# Fitting a minibinder to an aspartate/glutamate racemase

The surface that this binder covers, on an aspartate/glutamate racemase from Bacillales, is built from helices and neighbouring loops. It offers a patch of aromatic and aliphatic side chains, accompanied by several charged ones.

Target sequence: MKIGVIHATCNAVPPLNEAFKKLAPDVTVLNFVNENIQYYANQIDGIDDKLYREFASITFTAQEAGVNAIIVACTVLTPYVDVMKPFISVPILAVDRPMLENAAQNYEKVGVVATNAPSVPATKAQVEKLAKEYGKEIEVDTEISTQAFAELKAGNEAEHNRLNCHAAAELKKRGCEAIILAQITQASAESETKKIEIPILTSPREAVKAVFEAIEENQLSNR

Starting minibinder, 91 residues: DLEEDLKDFIEFLYKDQIEVDIKYDEDKDTYLITVKPLDPNGEAKFGFRGDFPDNITIVDIDGNTLVLKFRDNDDVKKEIAKALVDLFVDR

Predicted complex (target, then binder):
């Protein structure tokens, strides 16, 4: 069984590879990386139609490699995935979508810990939108630790993880029932953050679980 | 539905750069897709990076129009989407 993972940067590869190694060690993971996508996105400070076409091109490359499913490992690409699904023959999912669905489905108040400012409003908006689609309201509280991001970049993973846990603890004190670690790179903080004894949701763990469910459902639909 | 899915796909990937008309010929069980660049000066032209499979017929290409003819099935859907991603507008 082969899973294709689409990346705009090499730095996003390890968290998902580690989740697959832990949860499904017999699965082959093929990483399709185009660093020019992130480079160009930084130049225009955003994502435009040209970048979406580059994502689409590499998505079809992954399909042609004969993968059983595709994960798009770039935050907040649910609209892209929804548009592509009718034209992709295997299950395709955005890496953060299963985590956000879990949060929206299962809790009345959730906390979002992010390590950069843009991730906060994007994650909050998606959780709120999903909850509305499920016919419910959800309260979303947020904490940002830009220091945690700086520590991760400096190679100080232990301090990164501690700062994530600290932010999550503040959200727990404010009544959050579960914590979303918004960035895929925050997945390394999961073990430390679990010490606060409420559910900690991460995109790599939830994506690995969801992709196998989607493969199974797709096989039943194609019988 | 194929027509709606293709319109959403094209609007997302090309926004205001092209316009699309999709017609279904019930007698022949075929779709006809006409794609034109939104270029008020008439200078834009289509180009392709990829190949079309044998089950998609290119009916007409001039400097401003691409017309594709195909039968609806899951394999053709995927090939058309891939071909449209390889399409570019040269100005």
């Amino acid at each position: 069984m082969k899973i294709g993972v689409i990346h705009a940067t090499c730095n996003a590869v390890p968290p998902l590879n580690e989740a697959f190694k832990k949860l499904a060690p017999d699965v082959t993971v093929l990483n399709f990386v185009n660093e020019n996508i992130q480079y160009y996105a930084n130049q225009i400070d955003g994502i435009d139609d040209k970048l979406y076409r580059e994502f689409a091109s590499i998505t079809f490359t992954a399909q042609e490699a004969g993968v059983n499913a595709i994960i798009v490992a770039c935050t907040v690409l649910t609209p892209y995935v929804d548009v592509m699904k009718p034209f992709i023959s295997v299950p395709i999912l955005a890496v953060d979508r299963p985590m956000l669905e879990n949060a929206a489905q299962n809790y009345e108040k959730v906390g979002v810990v992010a390590t950069n400012a843009p991730s906060v409003p994007a994650t909050k908006a998606q959780v709120e939108k999903l909850a509305k689609e499920y016919g419910k309201e959800i309260e979303v509280d947020t904490e940002i630790s830009t220091q945690a991001f700086a520590e991760l970049k400096a190679g100080n993973e232990a301090e990164h993880n501690r700062l994530n846990c600290h932010a999550a603890a503040e959200l727990k004190k404010r009544g959050c029932e579960a914590i979303i670690l918004a960035q895929i790179t925050q997945a390394s903080a999961e073990s430390e953050t679990k010490k606060i004894e409420i559910p900690i949701l991460t995109s790599p763990r939830e994506a690995v679980k969801a992709v196998f469910e989607a493969i199974e459902e797709n096989q039943l639909s194609n019988r | 539905d194929l027509e709606e899915d293709l319109k959403d796909f094209i609007e997302f990937l090309y926004k205001d750069q092209i316009e699309v008309d999709i017609k279904y010929d019930e007698d022949k069980d075929t779709y006809l897709i006409t794609v034109k660049p939104l270029d008020p000066n008439g200078e834009a032209k289509f180009g392709f990076r990829g190949d079309f499979p044998d089950n998609i017929t290119i009916v007409d290409i001039d400097g401003n129009t691409l017309v594709l003819k195909f039968r609806d099935n899951d394999d053709v859907k995927k090939e058309i989407a891939k071909a449209l991603v390889d399409l570019f507008v040269d100005r």

All structures and binding effects here are computed rather than measured, so they may be mistaken.

The binder meets the target mainly through two helices. On helix 1, its D5, L6 and F9 gather around target F87, while its F12, L13 and Y14 cover the region around target Y52 and R53. On helix 2, binder A81 touches target F87, binder K82 pairs with target E64, and binder V85 rests on target A56 and S57.

Each candidate is made from the best design so far, the incumbent, and is judged against it.

## The margins of helix 1 and a loop

K7Y, on helix 1, is predicted to leave binding about the same. Neither the lysine nor the tyrosine keeps a lasting contact with the target, so the new ring apparently has nothing to work with. The starting design remains the incumbent.

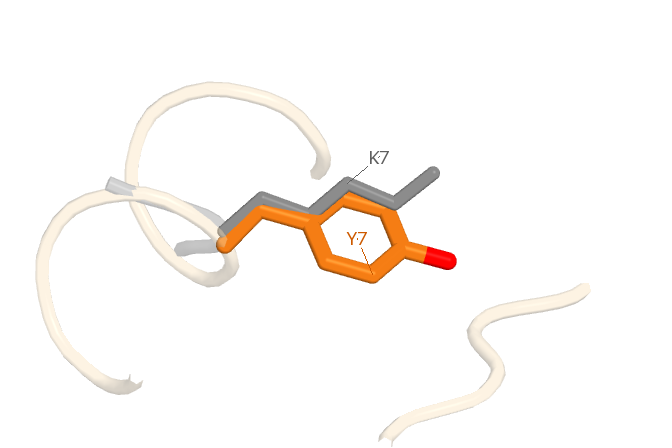
K7Y, with the old side chain gray and the new one orange; target residues, blue in close-ups, are too distant to appear here. Only one of the repeated predictions is pictured each time, with dashes for its possible hydrogen bonds; the text goes by what most predictions agree on, which may be fewer bonds.

Together, D8K on helix 1 and G63D in a loop are predicted to strengthen binding. Binder position 8 only grazes target V83 before and after, and position 63 has no steady partner, although binder L13 gains a contact with target A56. These contacts do not clearly explain the gain, and neither mutation can be credited alone. Both are carried forward.

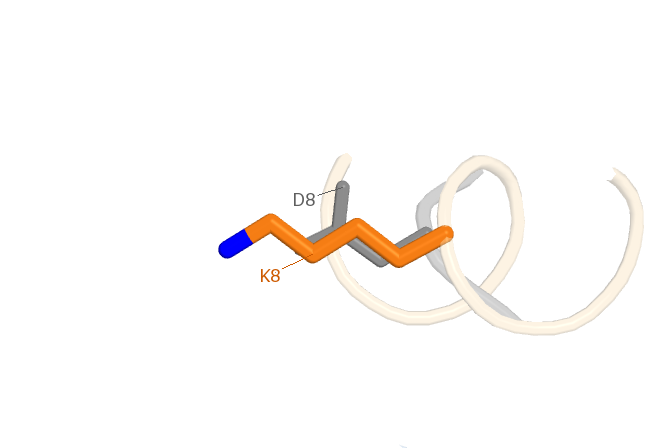
D8K, with no target residue near enough to be drawn.

## Around target F87

On helix 2, A81L is predicted to weaken binding severely. The alanine's methyl group sits against target F87, whereas with leucine the binder can no longer be placed reliably on the target. A likely reason is that the helix lies too close to the surface to admit a larger side chain. Alanine stays.

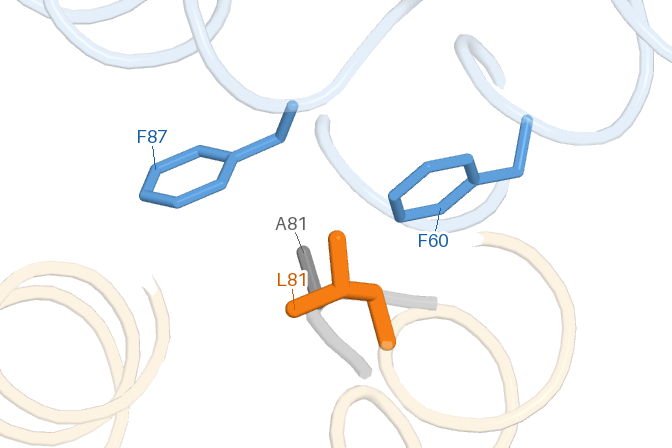
A81L beside target F60 and F87.

The candidate carrying F9E is predicted to destabilize the complex greatly. In the incumbent, this helix 1 phenylalanine nestles among target V83, M84 and F87; with glutamate, no dependable binding arrangement emerges. Burying a carboxylate among nonpolar groups strips away its water without supplying a partner, which probably adds to the cost of losing the ring. The mutation is dropped.

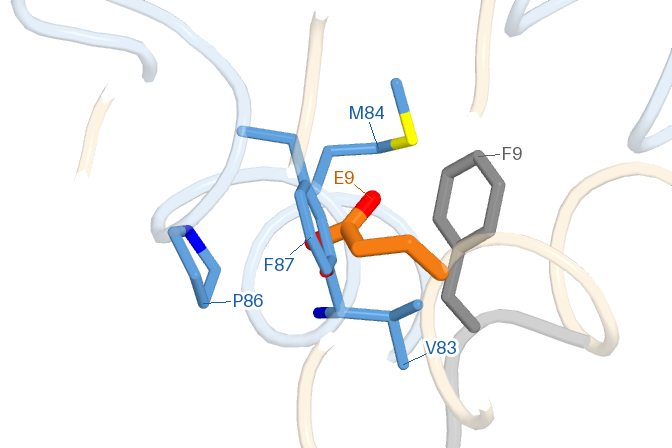
F9E, laid onto the earlier design's pose, with target V83, M84, P86 and F87.

A81M is predicted to weaken binding by a wide margin. The alanine's contact with target F87 gives way to an uncertain placement of the whole binder. Methionine is unbranched and more flexible than leucine, so their shared outcome points to volume more than to a particular shape. The incumbent stands.

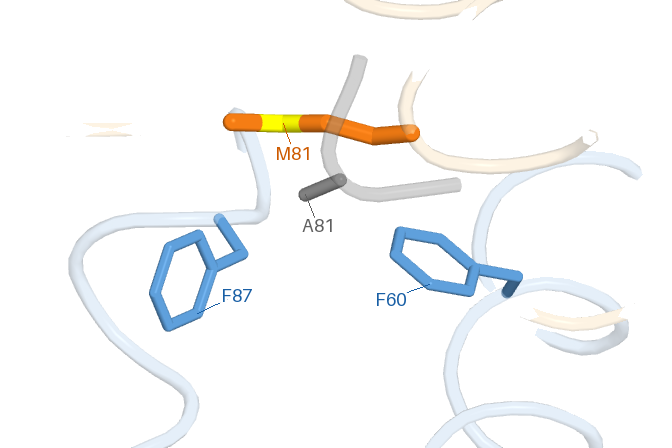
A81M with target F60 and F87.

Combining D5P on helix 1 with A81L on helix 2 is predicted to destabilize the complex severely. Binder D5 normally lies against target P86 and F87, and binder A81 against that same ring, but this candidate has no trustworthy pose. Since A81L alone already brings a large loss, the proline's own effect is unknown, except that it fails to rescue the leucine. Neither is kept.

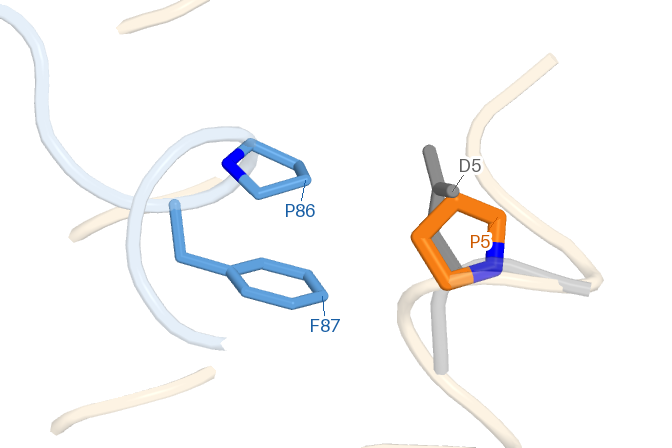
D5P next to target P86 and F87.

With K77R, on helix 2, binding is predicted to strengthen. The lysine touches target P86 and F87, while the arginine in this model touches only F87. Further along the helix, binder K78 gains target Q63 and binder A81 gains target F60. Arginine's flat guanidinium group can lie well against aromatic rings, and the added contacts suggest that the helix settles more favorably. This candidate becomes the incumbent.

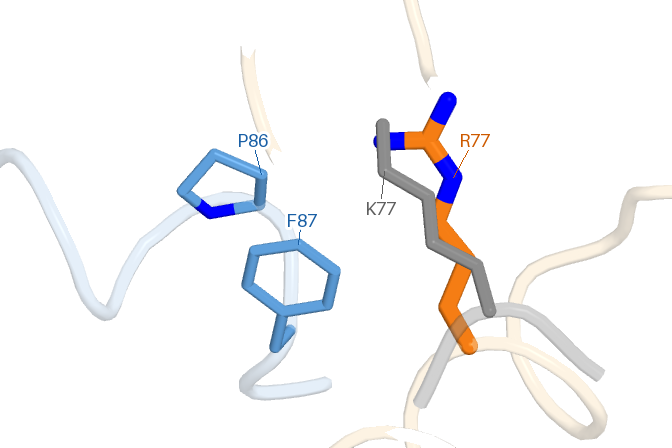
K77R alongside target P86 and F87.

F9E, now made in the design containing R77, is again predicted to weaken binding sharply. The ring's packing with target V83, M84 and F87 is replaced by an unresolved pose. The gain on helix 2 evidently cannot offset a charge in this nonpolar site, and binder F9 is retained.

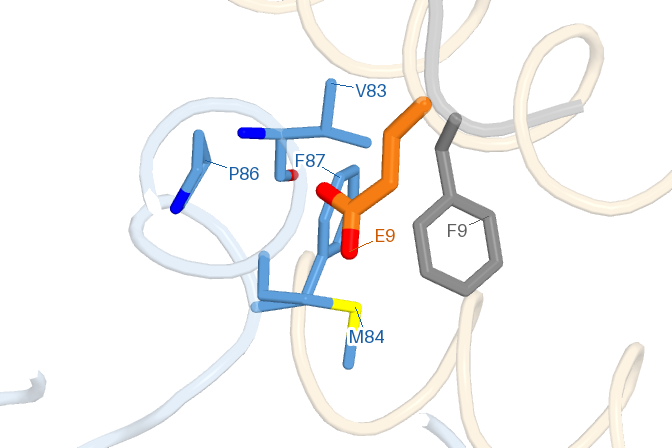
F9E superimposed on the earlier design's pose, among target V83, M84, P86 and F87.

## Beside target F60 and E64

K82R leaves the predicted stability of the complex essentially unchanged. On helix 2, the lysine leans on target F60 and forms a salt bridge with target E64. Arginine keeps the packing and the positive charge but loses the bridge. That pairing may contribute little, as is common where water competes for charged groups. The incumbent keeps its lysine.

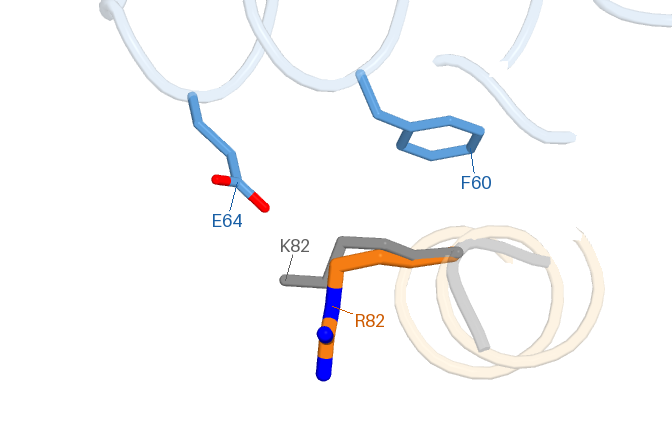
K82R with target F60 and E64.

## Helix 1 near target Y52

The mutation F12R is predicted to weaken binding. The phenylalanine contacts target Y52, P79, Y80 and V83, of which arginine retains only Y52. The neighbouring binder L13 also loses its hold on target Y52 and A56. A charged group seems poorly suited to this largely nonpolar site, and the candidate is set aside.

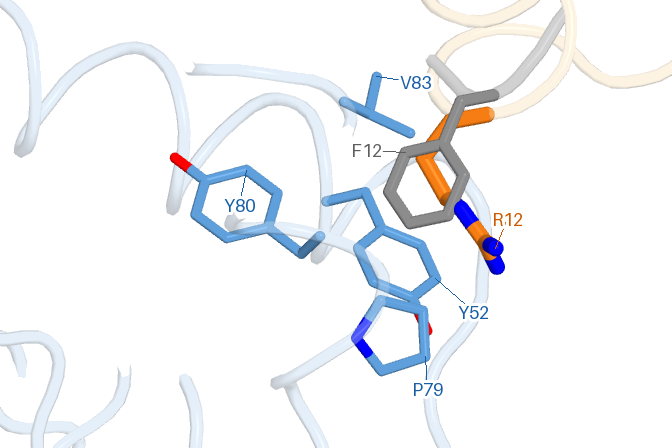
F12R among target Y52, P79, Y80 and V83.

At the same position, F12L is predicted to stabilize the complex. Leucine preserves the contacts with target Y52, Y80 and V83 and gives up P79. Unlike arginine, it keeps the site hydrophobic, and it may fit more comfortably than a rigid ring, though the contacts alone do not show why it beats phenylalanine. L12 joins the incumbent.

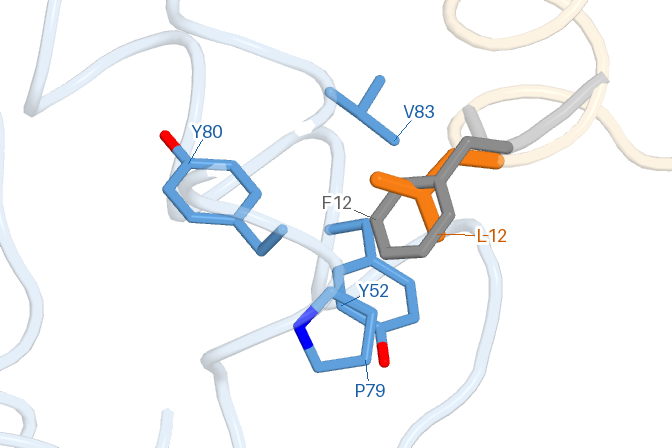
F12L among target Y52, P79, Y80 and V83.

Predicted binding holds roughly level with L13I. Isoleucine still lies against target Y52 and R53 and preserves the backbone hydrogen bond to R53, but it no longer reaches target A56. The site appears to tolerate either branching pattern in a hydrophobic side chain of this size. Leucine stays in place.

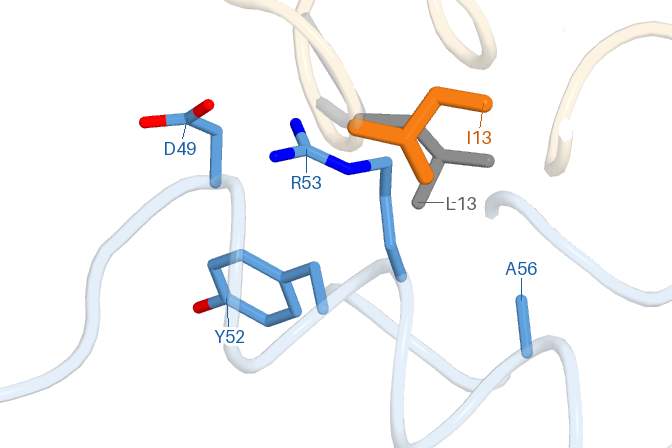
L13I with target D49, Y52, R53 and A56.

## Helix 2 across target F60 and F87

A81G is predicted to strengthen binding. The incumbent's alanine presses on target F60 and F87, while glycine only brushes them. Glycine usually costs a helix some stability, so the gain suggests that even a methyl group crowds this spot, consistent with the leucine and methionine results. The glycine candidate takes over as incumbent.

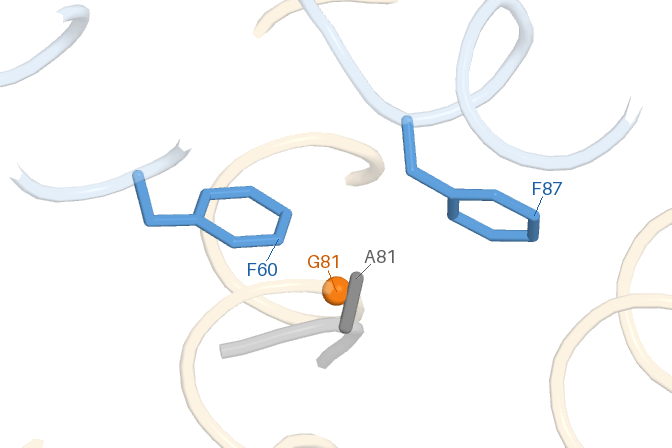
A81G beside target F60 and F87.

For K78Y, the prediction is a complex about as stable as before. The lysine touches target Q63; tyrosine keeps that contact, adds packing on target F60 and makes a hydrogen bond to target E64. The richer contacts bring no evident benefit, perhaps because the new hydrogen bond merely replaces bonds to water. The mutation is not carried forward.

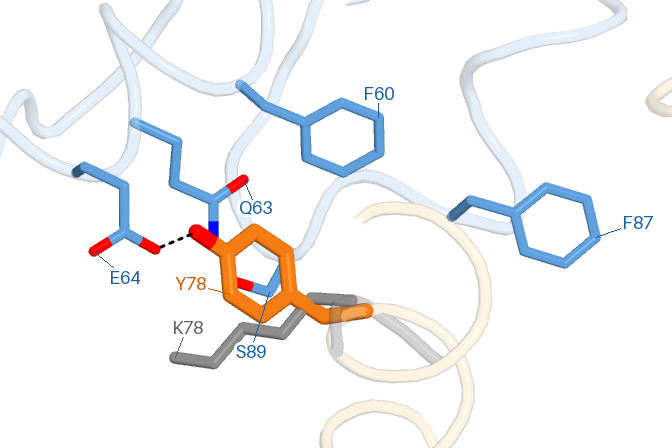
K78Y with target F60, Q63, E64, F87 and S89.

G81M is predicted to destabilize the complex greatly. Where glycine skims target F60 and F87, methionine packs against both and reaches target M84 and I88, and binder R77 gains a hydrogen bond to the backbone of target P86. However, binder L13 loses target A56, and binder V85 loses target F60. The long side chain plausibly acts as a wedge, making local contacts at the expense of the wider fit. Glycine is retained.

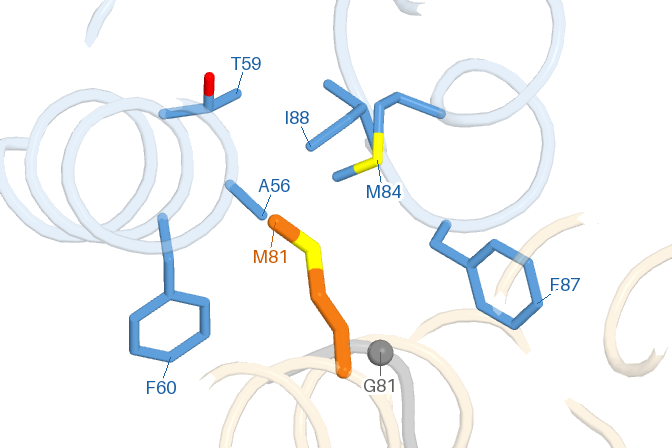
G81M with target A56, T59, F60, M84, F87 and I88.

## The interface as a whole

The best design carries D8K, F12L, G63D, K77R and A81G. It is predicted to bind far more strongly than the starting design, and its interface is modelled with confidence.

Final sequence: DLEEDLKKFIELLYKDQIEVDIKYDEDKDTYLITVKPLDPNGEAKFGFRGDFPDNITIVDIDDNTLVLKFRDNDDVRKEIGKALVDLFVDR

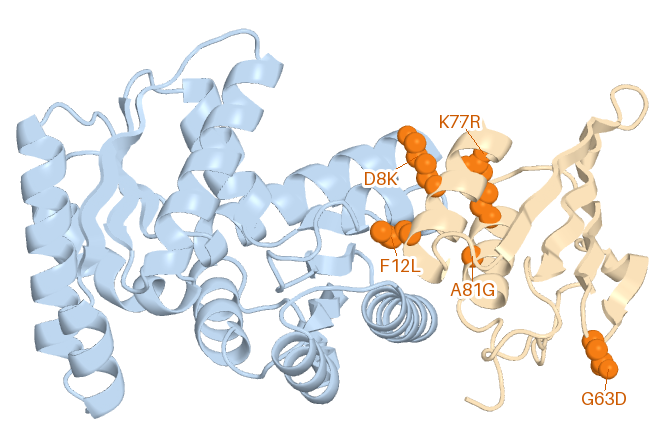
The final complex, with the target pale blue, the binder pale orange and the side chains that differ from the start as orange spheres.

On helix 1, the predictions favor a hydrophobic face. Binder F9 covers target V83, M84 and F87, and binder L12 meets target Y52, Y80 and V83, where leucine is preferred to phenylalanine. Either leucine or isoleucine serves at binder position 13, against target Y52 and R53.

On helix 2, they favor arginine at position 77, which lies against target P86 and F87 in the final model, and glycine at position 81, opposite target F60 and F87. Lysine and arginine do about equally well at binder position 82. Binder V85 packs on target A56, S57 and F60, and the binder's loop residues K15 and Q17 make polar contacts with target D49, but no candidate tests these positions.

The changes to avoid, by these predictions, are charge in the hydrophobic face, as with glutamate at binder position 9 or arginine at 12, and bulk at binder position 81. Extra contacts alone are a poor guide: the favored binder covers the target's nonpolar patch with helix 1 and leaves room for target F60 and F87 beneath helix 2.